The target was a bacterial protein containing a FeoA-like domain, a small fold associated with ferrous iron transport. The binder was an antibody Fv.

Target sequence: MCLLHMKVGEMACIDALNVNSELKKRLNALGFIRDTNICIKNFGLFKSTVQVMINHSFIALRKSEASLIEVHKI

Starting design: VH: EVQLVESGGGLVQPGGSLRLSCAASGFTFSYYEMHWVRQAPGKGLEWVGWISTFDGETDYADSVKGRFTISADTSKNTAYLQMNSLRAEDTAVYYCARDDARLDYWGQGTLVTVSS VL: DIQMTQSPSSLSASVGDRVTITCRASQDIDYSLAWYQQKPGKAPKLLIYSADRLESGVPSRFSGSGSGTDFTLTISSLQPEDFATYYCQQQYDTPYTFGQGTKVEIK

Predicted structure:
Amino acid sequence: MCLLHMKVGEMACIDALNVNSELKKRLNALGFIRDTNICIKNFGLFKSTVQVMINHSFIALRKSEASLIEVHKI
Amino acid sequence: EVQLVESGGGLVQPGGSLRLSCAASGFTFSYYEMHWVRQAPGKGLEWVGWISTFDGETDYADSVKGRFTISADTSKNTAYLQMNSLRAEDTAVYYCARDDARLDYWGQGTLVTVSS
Amino acid sequence: DIQMTQSPSSLSASVGDRVTITCRASQDIDYSLAWYQQKPGKAPKLLIYSADRLESGVPSRFSGSGSGTDFTLTISSLQPEDFATYYCQQQYDTPYTFGQGTKVEIK
Repeated sequence: MCLLHMKVGEMACIDALNVNSELKKRLNALGFIRDTNICIKNFGLFKSTVQVMINHSFIALRKSEASLIEVHKI
Repeated sequence: EVQLVESGGGLVQPGGSLRLSCAASGFTFSYYEMHWVRQAPGKGLEWVGWISTFDGETDYADSVKGRFTISADTSKNTAYLQMNSLRAEDTAVYYCARDDARLDYWGQGTLVTVSS
Repeated sequence: DIQMTQSPSSLSASVGDRVTITCRASQDIDYSLAWYQQKPGKAPKLLIYSADRLESGVPSRFSGSGSGTDFTLTISSLQPEDFATYYCQQQYDTPYTFGQGTKVEIK
């Protein structure tokens, strides 16, 4: 499923970044890497943003970015 | 249950226009991207384009750019494929598919035949 | 555009055989590869996503492997219901291109 479709408080594991090389480099630098665990912390209004905990960092993603991240629940 | 139902296929002359619909049910439509994929008779799958239902962004294969337009009406849970300036090579079964970071659900397809 | 090349174009095998199908991308697509099964007159069915993740409800005899440019779909013990055409698709960048397909026939 895409990250956007997770629920607050759920733990997920990254399966792939379905993104081009520029966005992939930026997400990798923020710690979004295959097999990394993430926790969904909050959503902005109308799911405009998704806020996650990854590698001890609190990161906000745009809806359009979160929709490109393949995850599974753990 | 997730369902996608394509409609609007038929016979059309070269240079004509046709609009396909993809009626969606069983999920929150505005949270998913929608894709169109076509398959010419006896041939492989060809990606046509997609739409983001949350911001209306689209992209298209080069073979259809400038002739096809993808849109969505979130109030009707429906995606559309407007096909203009149709050519014989556009003859295909047209599928819509839901994007949940993967194309997990597909419709049954609708046949478009472009012939004199 | 990213080109996807499948091999072989077709194959015949007996029930119980191990079947492998390969897919090569024209550039590095990381893990952003899906495999589909299509039976005549039906829509494609997702089997594998993210190169090696099995879709729910798909039999465990199907598996995927690879990353970067070279990917493989394996059917560990071919069953009669596996007669179909198989497609890979890259999901790395638009246009999200498919391979040309591999037709699997059961002897």

The site spanned the target's N-terminus (M1, C2), helical residues (L4, H5, K24, K63, S67, L68), strand residues (I14 to L17, D35, E70) and loops (N18 to N20, R34). Binder residues are marked HC (heavy chain) or LC (light chain) and numbered sequentially along each chain; unmarked residues are the target's.

All structures and effects here are a model's predictions, plausible but untested by experiment. Each variant was compared with the baseline, the best design up to that point.

## Variant 1: HC R102K

HC R102, in CDR-H3, formed a salt bridge with E70. Binding-wise, the variant was predicted to be impaired, and it had no reliable pose. Lysine keeps the charge but is shorter, and may have held E70 less well in these surroundings.

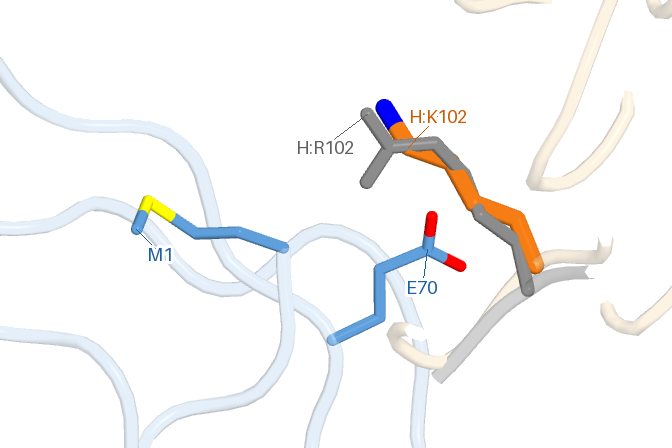
HC R102K near M1 and E70, with the old side chain gray, the new one orange and target residues blue. Each close-up shows one of several predicted models, with close polar atoms joined by dashes; only those that persist from model to model count as bonds in the text.

## Variant 2: HC D100N, LC Y92D

HC D100 packed against M1 and hydrogen-bonded to H5 and the C2 backbone. LC Y92, in CDR-L3, contacted V19, N20 and the S21 backbone. Once both were replaced, the Fv became a much weaker predicted binder. Its placement was uncertain, and neither substitution could be blamed individually.

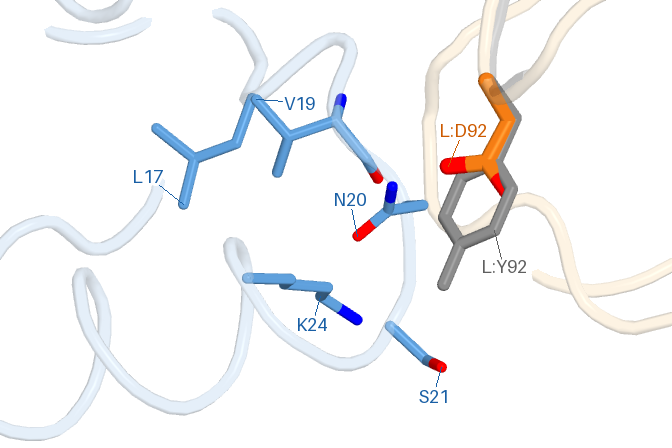
LC Y92D overlaid on the baseline pose, near V19, N20 and S21.

## Variant 3: HC E33D, LC R53S

HC E33, in CDR-H1, hydrogen-bonded to S67, while LC R53, in CDR-L2, formed salt bridges with D15 and D35. When the pair was modeled, the complex was greatly destabilized. No clear pose emerged, but serine cannot balance that acidic patch, which may have contributed.

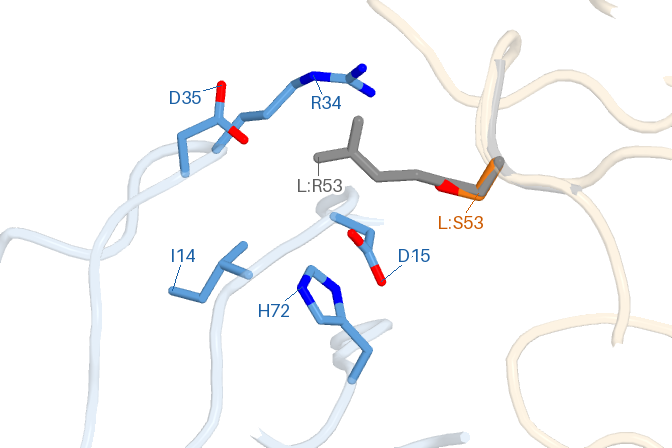
LC R53S overlaid on the baseline pose, near D15, R34 and D35.

## Variant 4: HC Y32N/A101L

HC Y32 rested against H5. HC A101 packed against C2 and E70, its backbone hydrogen-bonding to N18. With Y32N/A101L in place, the binder appeared to fall far short of the baseline. The geometry was unresolved; losing the ring or crowding in a leucine could each have hurt.

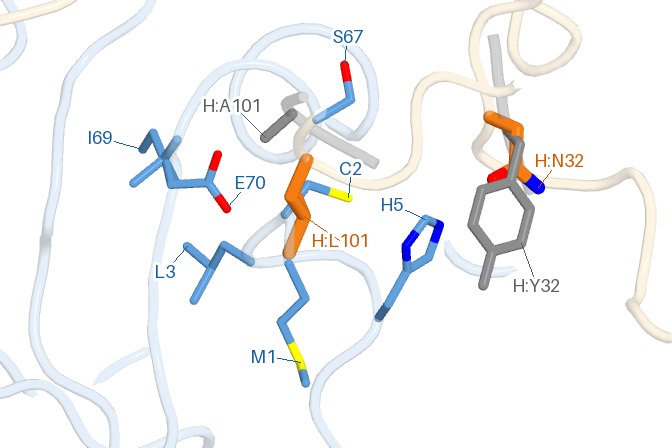
HC Y32N/A101L overlaid on the baseline pose, near C2, H5 and E70.

## Variant 5: HC F54Y/R102K, LC Y96F

HC F54, in CDR-H2, lay against K63 and S67, HC R102 paired with E70, and LC Y96 had no stable target contact. By the model's reckoning, this was a far weaker binder, with no dependable pose. The drop exceeded that for HC R102K alone, suggesting a cost from one or both added substitutions.

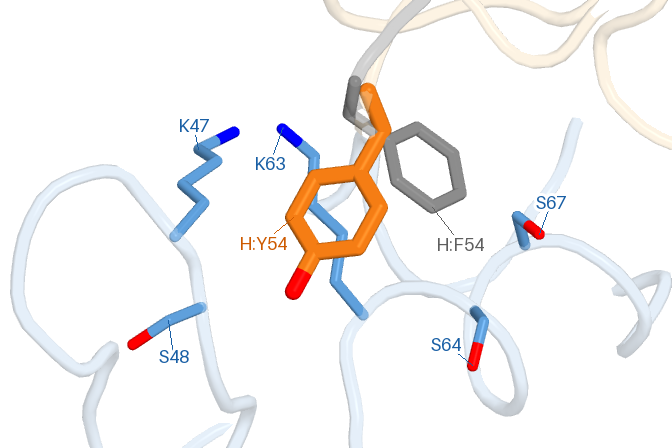
HC F54Y overlaid on the baseline pose, near K63 and S67.

## Variant 6: HC F54Y/D100S

HC F54 covered K63 and S67, and HC D100 engaged M1, C2 and H5. Predicted binding was severely impaired. The model could not place the Fv with confidence. Serine may be too short to replace aspartate's hydrogen bonds, though the tyrosine confounded that reading.

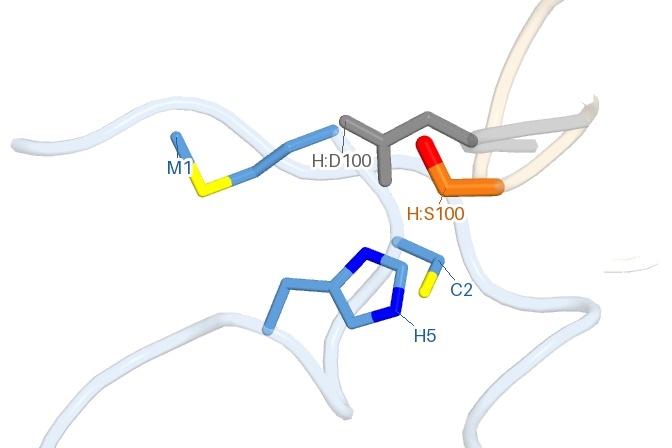
HC D100S overlaid on the baseline pose, near M1, C2 and H5.

## Variant 7: HC A101G

HC A101 touched C2 and E70 and bonded to N18 through its backbone. Once glycine was introduced, the Fv became a weaker predicted binder. The N18 bond survived and HC D100 gained packing against H5, but the C2 and E70 packing disappeared. In this background, the methyl group probably filled useful space.

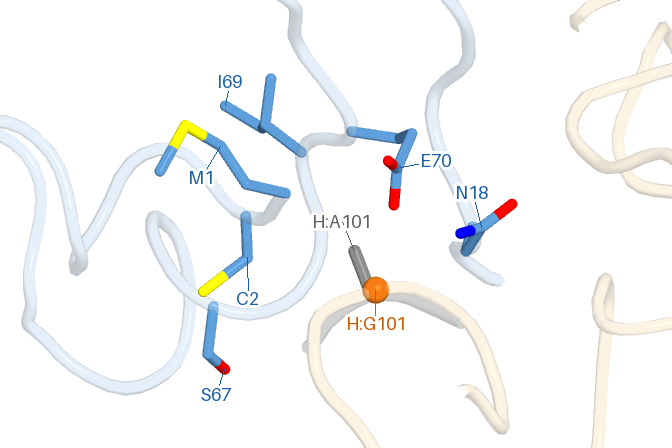
HC A101G near C2, N18 and E70.

## Variant 8: HC Y32P, LC D30S/Y92T

HC Y32 contacted H5, LC D30 in CDR-L1 formed a salt bridge with K24, and LC Y92 lay along V19 to S21. When these substitutions were modeled, the complex was strongly destabilized and its pose uncertain. The missing charge opposite K24 and a proline constraining CDR-H1 were both plausible causes.

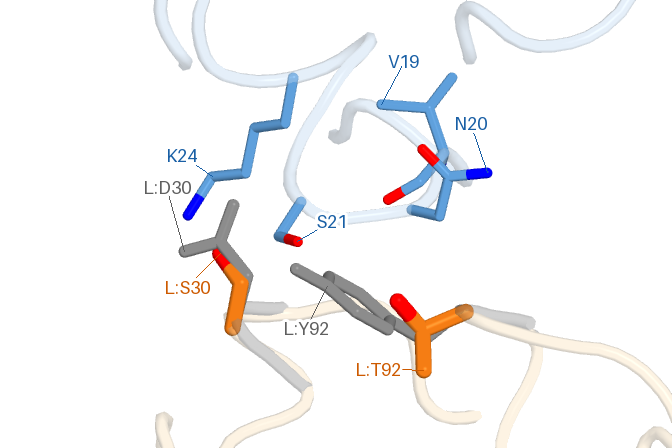
LC D30S/Y92T overlaid on the baseline pose, near N20, S21 and K24.

## Variant 9: HC Y31H/Y32T, LC Y49F

HC Y31 packed against K47 and made a backbone hydrogen bond to H5. HC Y32 touched H5, and the framework residue LC Y49 touched E70. With all three replaced, the binder appeared to underperform the baseline badly. No trustworthy contacts were available to explain why.

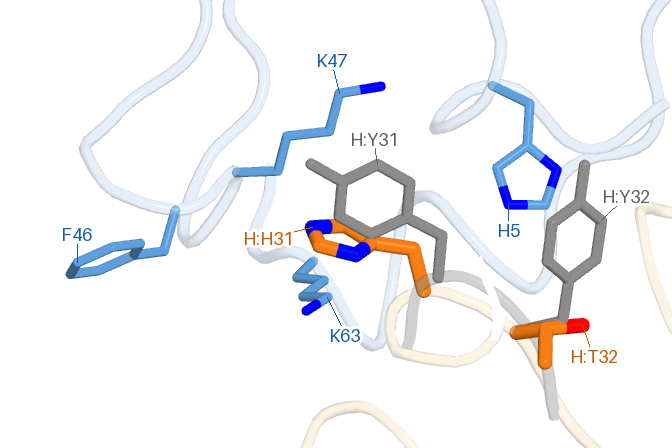
HC Y31H/Y32T overlaid on the baseline pose, near H5 and K47.

## Variant 10: HC Y31Q/R102M

HC Y31 contacted H5 and K47, and HC R102 paired with E70. By the model's reckoning, the variant bound far more weakly. It lacked a settled pose, but methionine would leave E70 without its positive partner, a likely part of the cost.

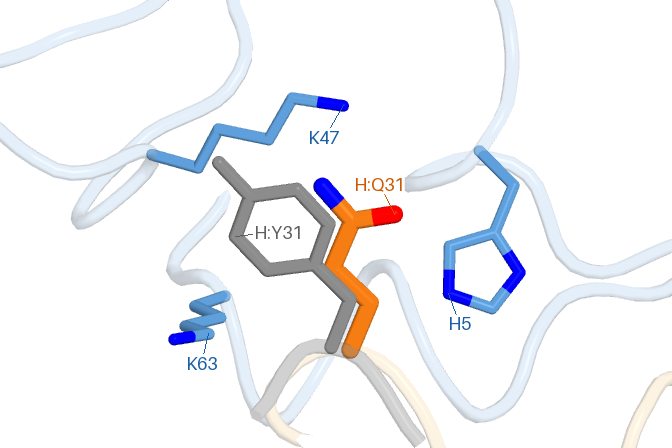
HC Y31Q overlaid on the baseline pose, near H5, K47 and K63.

## Variant 11: HC Y32D

HC Y32 packed against H5. Binding-wise, the aspartate variant was predicted to be impaired, and its placement was unreliable. This isolated substitution suggested that H5 preferred an aromatic neighbor, consistent with the losses in variants carrying asparagine, proline or threonine there.

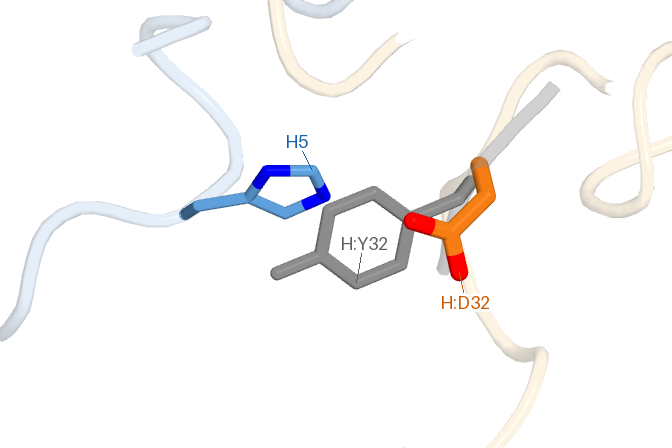
HC Y32D overlaid on the baseline pose, beside H5.

## Variant 12: HC A101P, LC S32T/D52Y

HC A101 contacted C2, N18 and E70. LC S32 hydrogen-bonded to N18 and the L17 backbone, and LC D52 formed a salt bridge with R34. Once these were substituted, the Fv became a much weaker predicted binder with no firm pose. Proline removes a backbone NH and tyrosine removes the charge facing R34, so several causes were possible.

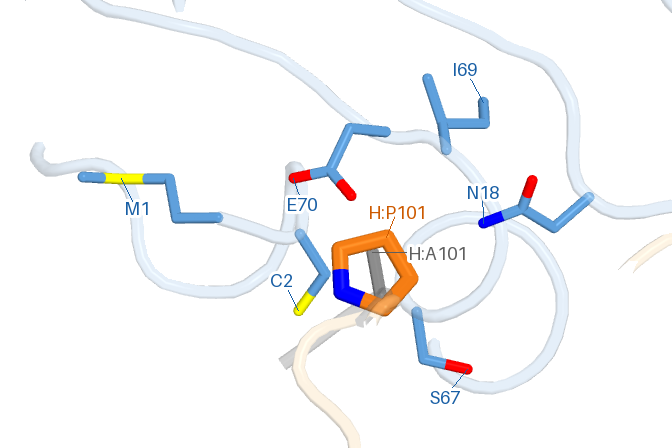
HC A101P overlaid on the baseline pose, near C2, N18 and E70.

## Variant 13: HC E33M/R102K

HC E33 hydrogen-bonded to S67, and HC R102 paired with E70. When E33M/R102K was modeled, the complex was stabilized, and this became the baseline.

HC M33 only grazed S67 and L68, HC K102 lightly touched M1 and E70, and LC Y92 lost its V19 packing. These contacts did not explain the gain. Since the lysine alone had hurt, the methionine evidently made the difference, perhaps by sparing the interface a partly buried acid.

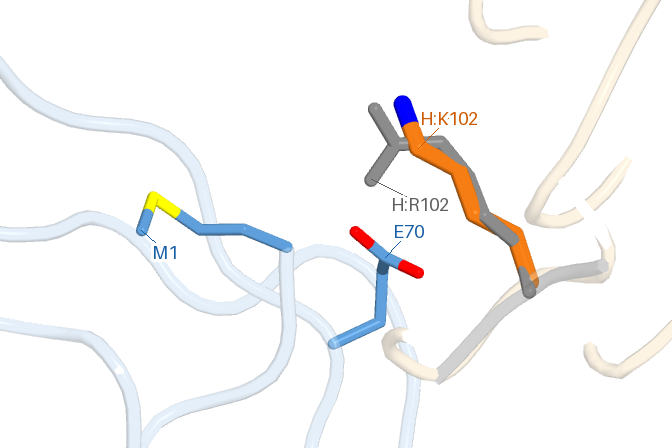
HC R102K near M1 and E70.

## Variant 14: HC Y31D, LC Q91H

HC Y31 contacted H5 and K47, while LC Q91 just brushed N18. With both substitutions in place, the binder appeared roughly to match the baseline, and neither was kept.

HC D31 retained the backbone bond to H5 and formed salt bridges with K47 and K63. LC H91 packed against N18, and the HC K102–E70 bridge and LC Y92–V19 packing appeared. The cost of desolvating charges may have offset these additions.

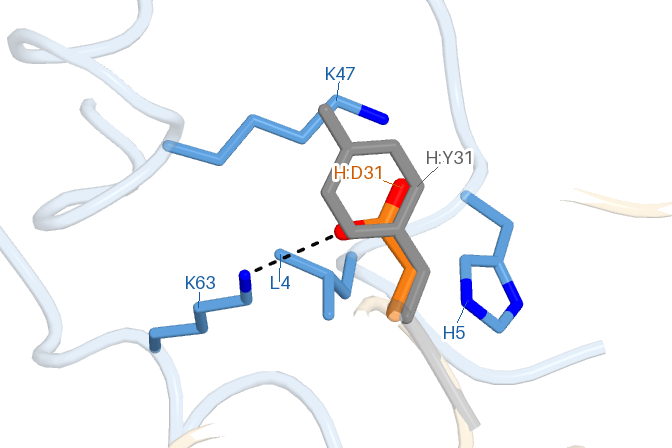
HC Y31D near H5, K47 and K63.

## Variant 15: LC Y92V

LC Y92 now packed against N20 and K24 and hydrogen-bonded to the N20 and S21 backbones. By the model's reckoning, the valine variant was a far stronger binder, and it became the baseline.

LC V92 kept only the backbone bond to N20. LC Q91 gained packing against N18, while HC F54 lost contact with S64. A compact nonpolar residue may have let CDR-L3 seat better. Size alone was a doubtful explanation, since aspartate and threonine had appeared in losing combinations.

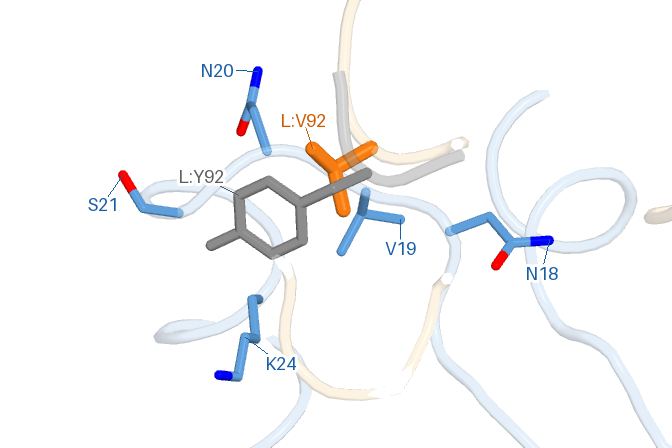
LC Y92V near N18, N20 and K24.

## Variant 16: HC F54Y, LC V92Y

HC F54 packed against K63, and LC V92 shared a backbone hydrogen bond with N20. Predicted binding was heavily impaired.

HC Y54 kept the K63 contact and added a hydrogen bond to S67, while LC Y92 contacted N20 and S21. Undoing the favorable valine could explain much of the loss, so the effect of HC F54Y remained uncertain.

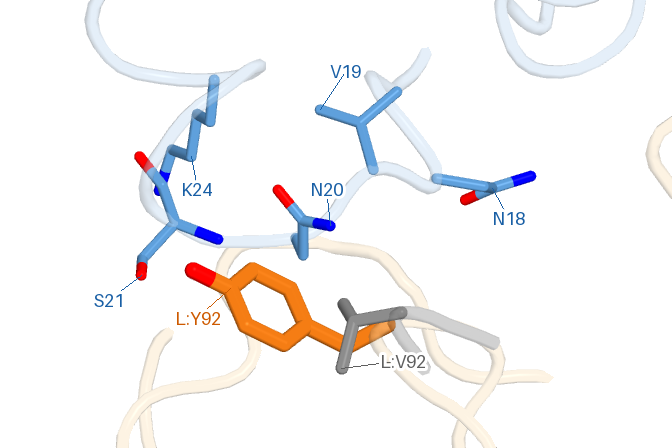
LC V92Y near N20 and S21.

## Variant 17: HC D99R/A101G, LC P95R

HC D99 and LC P95 had no persistent target contacts, while HC A101 touched C2, N18 and E70. Once all three were changed, the Fv became a tighter predicted binder and the new baseline.

HC R99 grazed H5 and S67, HC G101 made only faint contacts, and LC R95 made no lasting ones. HC K102 bridged to E70, and HC D100 gained H5 packing but lost its backbone-to-backbone bond with C2. CDR-L3 traded the LC V92–N20 backbone bond for one between LC D93 and N18. Glycine alone had hurt an earlier baseline, so the gain probably reflected loop adjustments in this new context; no substitution could be credited separately.

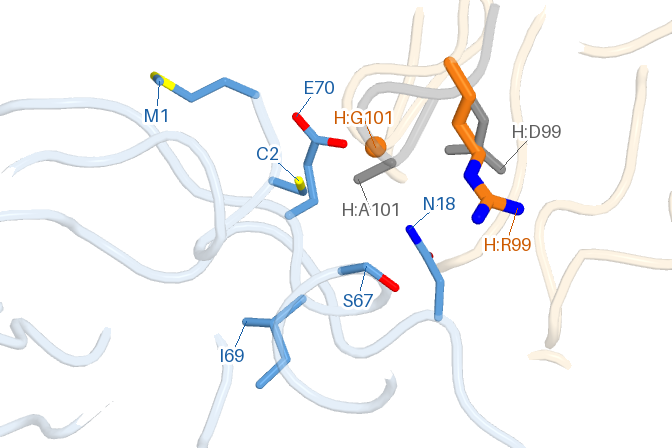
HC D99R/A101G near C2, N18, S67 and E70.

## Best design and target preferences

Variant 17 was the best overall, carrying HC E33M/D99R/A101G/R102K and LC Y92V/P95R. It had a confidently modeled interface and was predicted to bind far better than the start.

Final design: VH: EVQLVESGGGLVQPGGSLRLSCAASGFTFSYYMMHWVRQAPGKGLEWVGWISTFDGETDYADSVKGRFTISADTSKNTAYLQMNSLRAEDTAVYYCARRDGKLDYWGQGTLVTVSS VL: DIQMTQSPSSLSASVGDRVTITCRASQDIDYSLAWYQQKPGKAPKLLIYSADRLESGVPSRFSGSGSGTDFTLTISSLQPEDFATYYCQQQVDTRYTFGQGTKVEIK

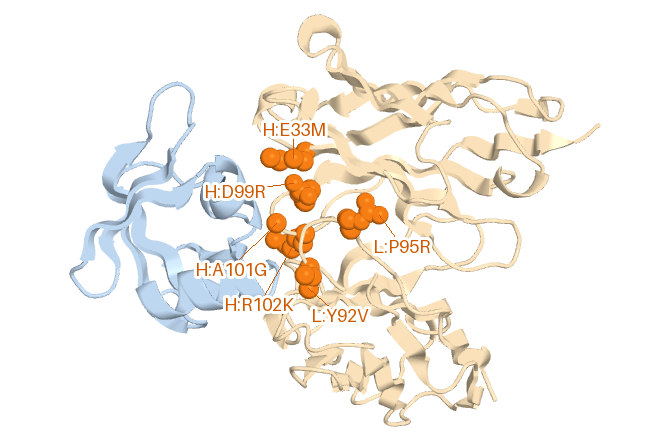
The final complex, with the target pale blue, the binder pale orange and side chains that differ from the start as orange spheres.

The predictions favored aspartate at HC 100 against M1, C2 and H5, an aromatic ring at HC 32 against H5, and a positive charge at HC 102 facing E70. HC F54 packed against L4 and K63, with HC D55 balancing the latter. The light chain supplied matching charges, LC D30 for K24, LC D52 for R34 and LC R53 for D15 and D35, plus a small hydrogen-bonding serine at LC 32 for L17 and N18. Most of these were supported by persistent contacts or combined substitutions rather than isolated tests.

The clearest single gain came from valine at LC 92, and methionine was favored at HC 33 alongside HC K102. The predictions argued against tyrosine at LC 92, removing the HC 32 ring, stripping the charge pairs, and placing leucine or proline at HC 101. HC R102K and HC A101G were favored only in combination, and extra contacts alone did not reliably improve predicted binding.